Researcher: The target is the tRNA threonylcarbamoyladenosine biosynthesis protein TsaE from Campylobacteraceae.

Target sequence: MSKSCDILALSELKTLVDKLPKDGIVILRGDLSSGKTTLVKAIVKSHGISDIVTSPTFSIMHKYGEIYHYDIYNSGFDGLIKNGLFENLFEDGLHLVEWGDEKLEEMLKKYELPYYVVEIENLGDKRKYSVSNFNI

Starting minibinder: NLSADELRKLRIYREMHEIFKLLLGADNPLVKEFARAKTEKEKAKAINKIVREMRRKRIDTGSPEYQAFRRLLRRLVQ

Folding the sequences together gives this model.
Amino acid sequence: MSKSCDILALSELKTLVDKLPKDGIVILRGDLSSGKTTLVKAIVKSHGISDIVTSPTFSIMHKYGEIYHYDIYNSGFDGLIKNGLFENLFEDGLHLVEWGDEKLEEMLKKYELPYYVVEIENLGDKRKYSVSNFNI
Amino acid sequence: NLSADELRKLRIYREMHEIFKLLLGADNPLVKEFARAKTEKEKAKAINKIVREMRRKRIDTGSPEYQAFRRLLRRLVQ
């Protein structure tokens, strides 16, 4: 596991996006309104996709080209399982999981699925982004 | 004496093995590794290796065989 940290204004978010993987699994963590969905918008834009991005809090998953966007705030990992979406994480593409929990991480490790965790803390004018890589 | 959950998983692994042979061939080393794996951890590792191999070989993910694998994986992780 490796970890890095950046403190960025919204206008500097491209710096973070350029460091993140272009495929695989990225878990996004942070309190409500910390900027998880804003980061998803930036990532989707960086892939040349102009779709309107909203968090799939109730539908659990939206797809934009090769990007799968999940939100498991309401039901956690169990919601992924019940909706047949855990096995979807094996598919090629970029999987962005808002509110990914420890149970999801345990299952990713069990199946040796590499993943990143981005933790976002709102500091007012800027946000702190802590990126952990679990590829080992 | 296997538990009901262990018997359920063994049946799923047997079905997966048949699908993996259809998609990759009975002589594929990763399919053989999956068949030899004894523990749940070993099976999980072998499944991931097979999925990576199916991607490398560009197996059609829309095919009935691949979709059958997805349904088995769904049943396994529940």

Modeller: Every structure here, and every gain or loss in binding, is a computational estimate rather than a measurement.

Researcher: Is the A44E variant worse at binding than the starting design?

Modeller: Yes, it is predicted to be far worse. A44, on binder helix 3, nestles against the target's K110 and Y111. Glutamate leaves no reliably modelled complex, perhaps because a larger, charged side chain doesn't fit there.

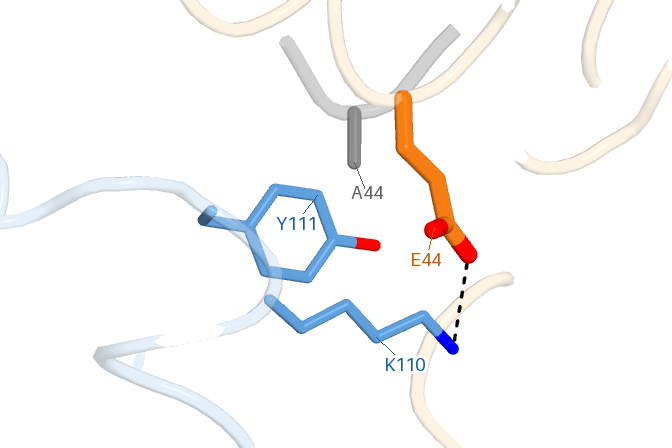
Binder swap A44E, with the old side chain gray, the new one orange, and target K110 and Y111 blue. Here and below, any dashes link polar atoms that lie close in one sampled model; the discussion ignores those that don't recur across predictions.

Researcher: Is A44G an upgrade over the baseline?

Modeller: No, it's a large predicted downgrade, again without a dependable pose. Smallness alone isn't enough: alanine's methyl probably supplies useful packing, and glycine may also loosen the helix.

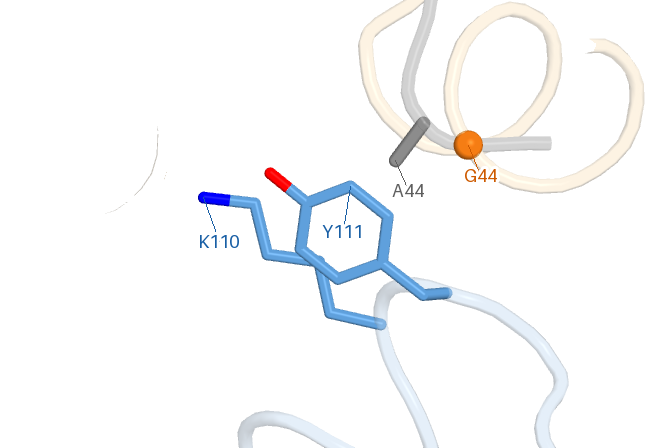
A44G beside target K110 and Y111.

Researcher: Weaker or stronger: the binder with R74H?

Modeller: Stronger in the prediction, so it becomes the baseline. On binder helix 4, arginine hydrogen-bonds to the target's K82 backbone and lies against G84 and E87. Histidine concentrates on E87, adding a hydrogen bond to it, while binder Q78 gains one to the target's I81 backbone. The shorter side chain may seat this end better.

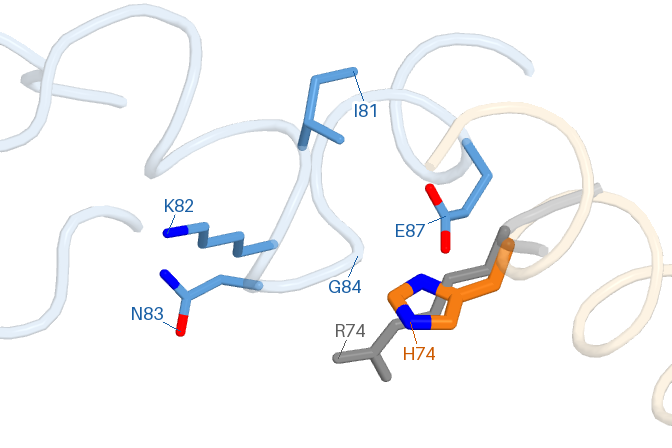
R74H with target I81, K82, G84 and E87.

Researcher: What's the verdict on A44R, I47R and R70Y together?

Modeller: Unfavorable: much weaker predicted binding, with no trustworthy pose. Bulky, charged arginines replace two nonpolar residues near target Y111, and tyrosine cannot keep binder R70's salt bridge to target E91. Any of these could be responsible.

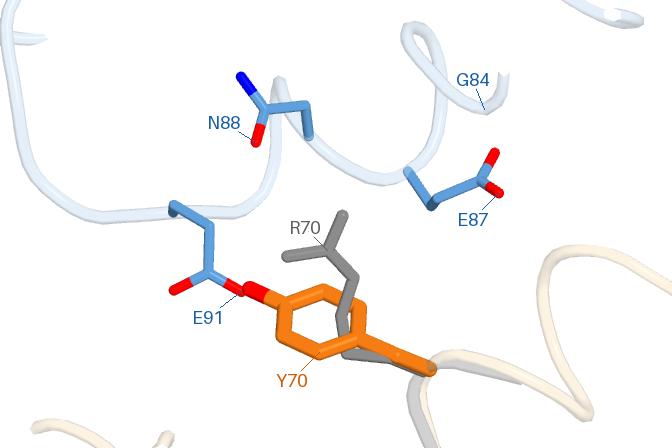
R70Y laid onto the earlier pose, near target E87, N88 and E91.

Researcher: Does N48D bind worse than the baseline?

Modeller: Yes, far worse by prediction, and its placement is uncertain. Binder N48 hydrogen-bonds to the backbone of target Y111 and E112. Aspartate is similar in size, but lacks the amide donor and brings a negative charge that E112 plausibly repels.

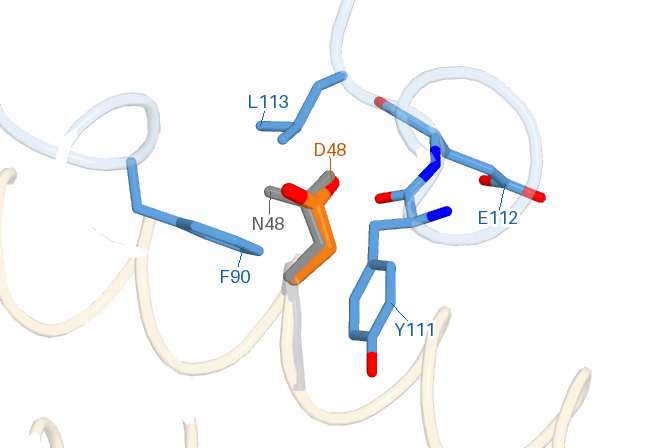
N48D laid onto the earlier pose, near target Y111 and E112.

Researcher: Is N48G with K49R an upgrade?

Modeller: Yes, a predicted upgrade, and both swaps carry forward. Glycine gives up those backbone bonds, but R49 forms a salt bridge to target E112, where lysine had no consistent partner. Binder R52 also reaches E112, and binder I47 settles against target Y111. Glycine may make room for its neighbours, though this step doesn't separate the swaps.

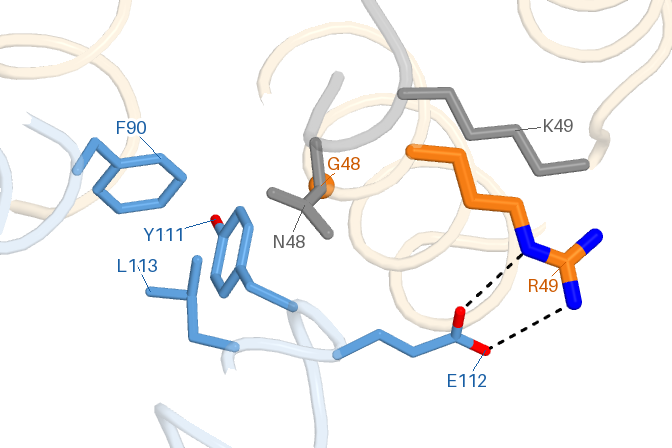
N48G and K49R with target F90, Y111, E112 and L113.

Researcher: Weaker or stronger with E40D, T61I and R70K?

Modeller: Weaker, as modelled. Shortening binder E40 loses its salt bridge to target K110. Lysine at 70 keeps the bridge to target E91 but packs less against it, while binder loop position 61 only grazes E91 either way. Lost reach is a plausible cause.

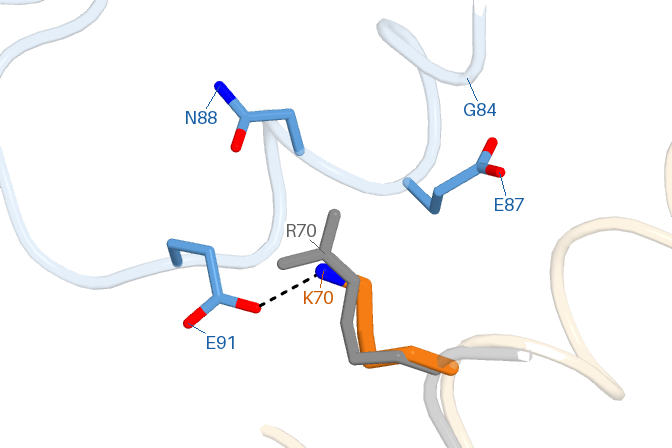
R70K near target E87, N88 and E91.

Researcher: What's the verdict on G48N, V51A and H74R?

Modeller: Unfavorable: weaker computed binding. Asparagine recovers its backbone bonds, but binder R52 loses its salt bridge to target E112. Alanine hardly reaches target F90, which valine rests on, and arginine forfeits histidine's hydrogen bond to target E87. The cost may be shared.

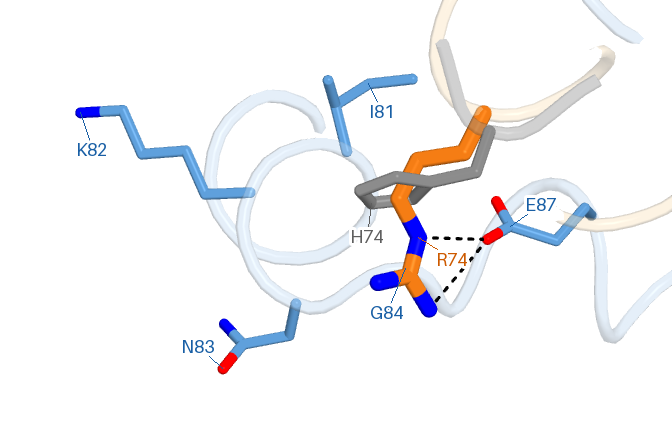
H74R with target K82, G84 and E87.

Researcher: Is the variant with K45Y and V51M worse?

Modeller: Yes, it is predicted to be much worse. Both helix 3 positions keep their target partners, E112 for 45 and F90 for 51. However, binder R49 and R52 lose their salt bridges to E112, suggesting that the added bulk disturbs this charged cluster.

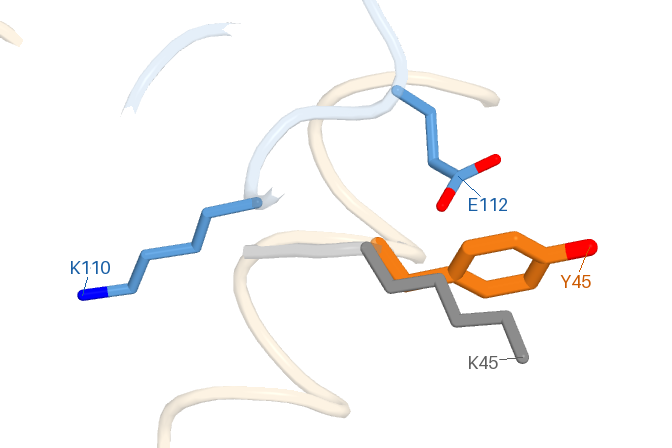
K45Y beside target K110 and E112.

Researcher: Are E40F, Y66F and H74L an upgrade?

Modeller: No, a large predicted downgrade. These hydrophobic swaps remove the salt bridge to target K110 and the hydrogen bonds to target E91 and E87. The binder shifts, its A44 leaving target K110 and Y111 for F90. Those polar contacts probably help specify where the helices sit.

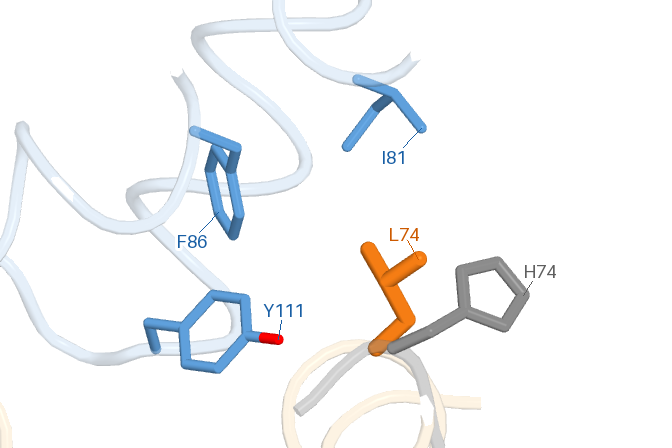
H74L, with the old binder laid onto the new pose, near target I81, F86 and Y111.

Researcher: Weaker or stronger with K45R, V51A and T61I?

Modeller: Stronger by prediction, and all three join the baseline. Their own contacts change little: R45 lies against target E112, A51 against F90, and I61 skims E91. Elsewhere, binder R70 gains hydrogen bonds to target N88 and the G84 backbone. That may help, but the contacts don't show which swap matters.

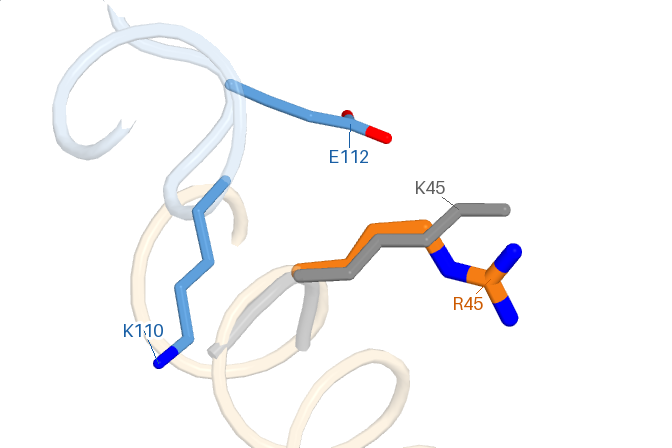
K45R beside target K110 and E112.

Researcher: What's the verdict on R70Y alone?

Modeller: Unfavorable: far weaker predicted binding. Tyrosine still meets target E87 and bonds to the N88 backbone, but loses the G84 hydrogen bond and E91 salt bridge. This acidic stretch of the target seems to prefer arginine's positive charge and multiple donors.

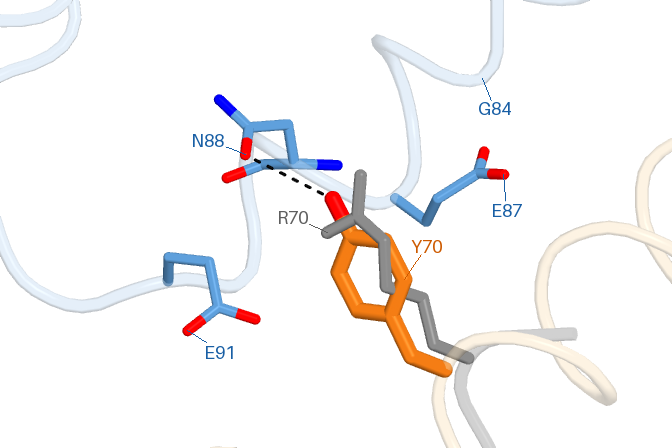
R70Y among target G84, E87, N88 and E91.

Researcher: Is the binder worse with Y66N, R70H and H74Y?

Modeller: Yes, much worse in the model. Asparagine falls short of tyrosine's hydrogen bond to target E91, and histidine at 70 offers E91 a hydrogen bond in place of a salt bridge. Tyrosine at 74 touches target E87 without bonding. Together they appear to erode helix 4's polar anchoring.

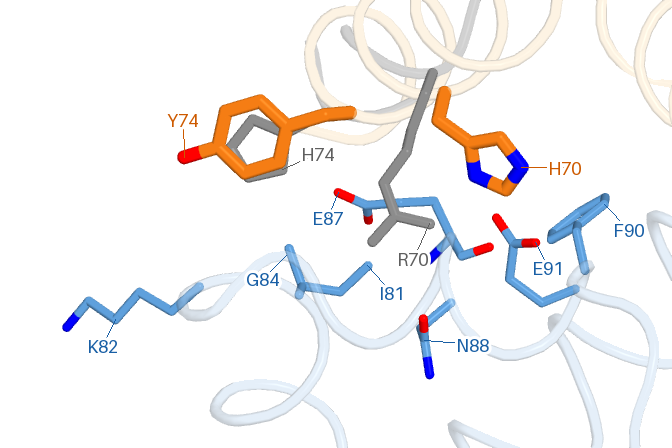
R70H and H74Y with target G84, E87, N88 and E91.

Researcher: Is combining A44L, I47Y and V77D an upgrade?

Modeller: No, it's a steep predicted downgrade, with no convincing placement. Binder V77 occupies a hydrophobic patch of target I81, F86, M107 and Y111, where burying aspartate should be costly. The larger residues at 44 and 47 could also crowd target Y111.

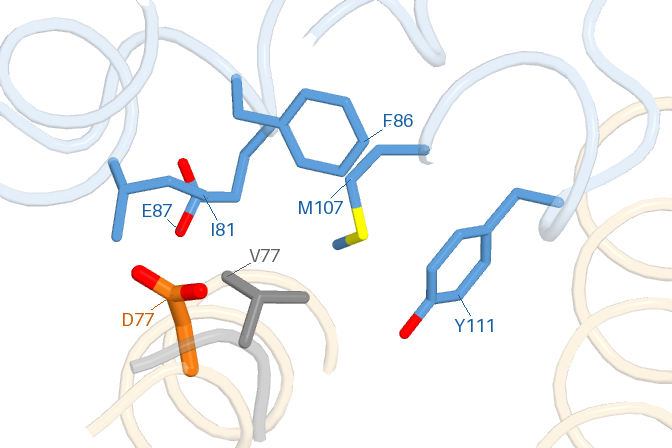
V77D laid onto the earlier pose, near target I81, F86, M107 and Y111.

Researcher: Weaker or stronger with R52M and R70Q?

Modeller: Far weaker, as computed. Methionine leaves target E112 for L113 and P114, while glutamine bonds to the target's E87 backbone and drops arginine's links to G84, N88 and E91. Each swap removes a salt bridge, and the neutral contacts apparently don't compensate.

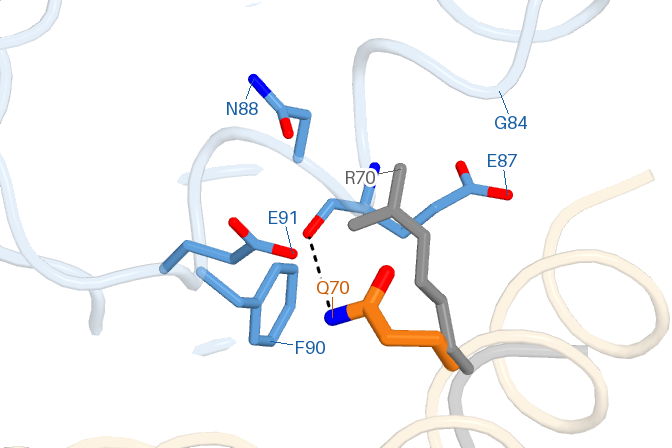
R70Q near target G84, E87, N88 and E91.

Researcher: What's the verdict on I61P with H74R?

Modeller: Unfavorable: weaker predicted binding. Proline, like isoleucine, only brushes target E91. Arginine trades histidine's hydrogen bonding to target E87 for a salt bridge, and binder R70 loses its bond to target G84. Fit may matter more than charge at 74, although proline could also alter the loop.

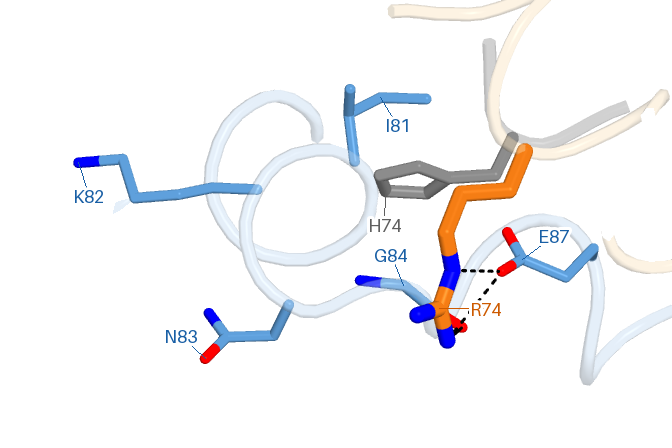
H74R beside target G84 and E87.

Researcher: Is the variant with Y66K, V77N and Q78M worse?

Modeller: Yes, it is modelled as worse. Lysine replaces tyrosine's hydrogen bond and packing at target E91 with a salt bridge. Asparagine bonds to target Y111 but loses M107, and methionine drops the bond to the target's I81 backbone. A polar amide in the hydrophobic patch may be part of the cost.

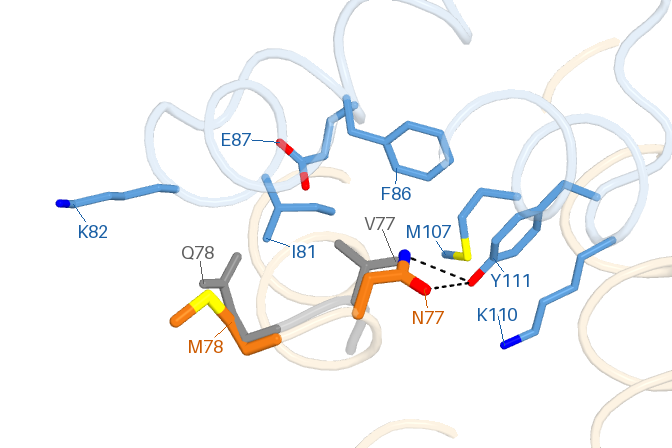
V77N and Q78M with target I81, F86, M107 and Y111.

Researcher: Which design is best overall?

Modeller: The one carrying K45R, N48G, K49R, V51A, T61I and R74H. It has a confidently modelled interface and is predicted to bind far better than the start.

Final sequence: NLSADELRKLRIYREMHEIFKLLLGADNPLVKEFARAKTEKEKARAIGRIAREMRRKRIDIGSPEYQAFRRLLHRLVQ

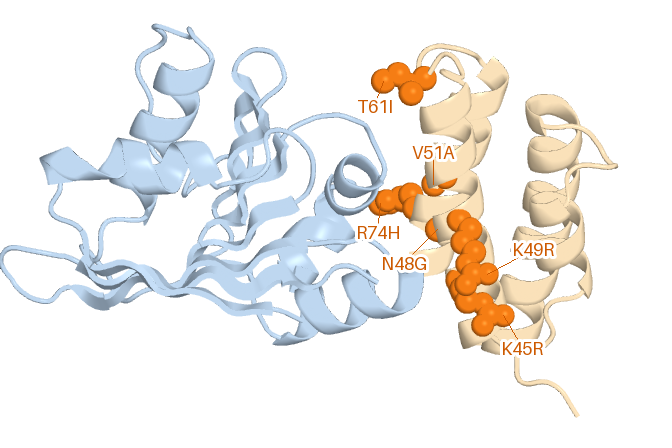
The whole final complex, with the target pale blue, the binder pale orange, and side chains that differ from the start as orange spheres.

Researcher: What does this target want from a binder?

Modeller: The predictions favor a nonpolar centre flanked by well-placed charges and hydrogen bonds. In the centre, binder A44 and I47 meet target Y111, binder A51 and L73 cover target F90, and binder V77 fills the hydrophobic patch. Position 44 does best as alanine.

On helix 3, they favor arginines at 45, 49 and 52 around target E112, accompanied by glycine at 48, and a glutamate at 40 long enough to reach target K110. On helix 4, they favor Y66 and R70 facing target E91, with H74 bonding to target E87.

The clearest things to avoid, from single swaps, are glutamate or glycine at 44, aspartate at 48, tyrosine at 70 and arginine in place of histidine at 74. Combined swaps argue more tentatively against polar residues at 77, extra bulk at 51, and trading the flanking polar contacts for hydrophobic ones.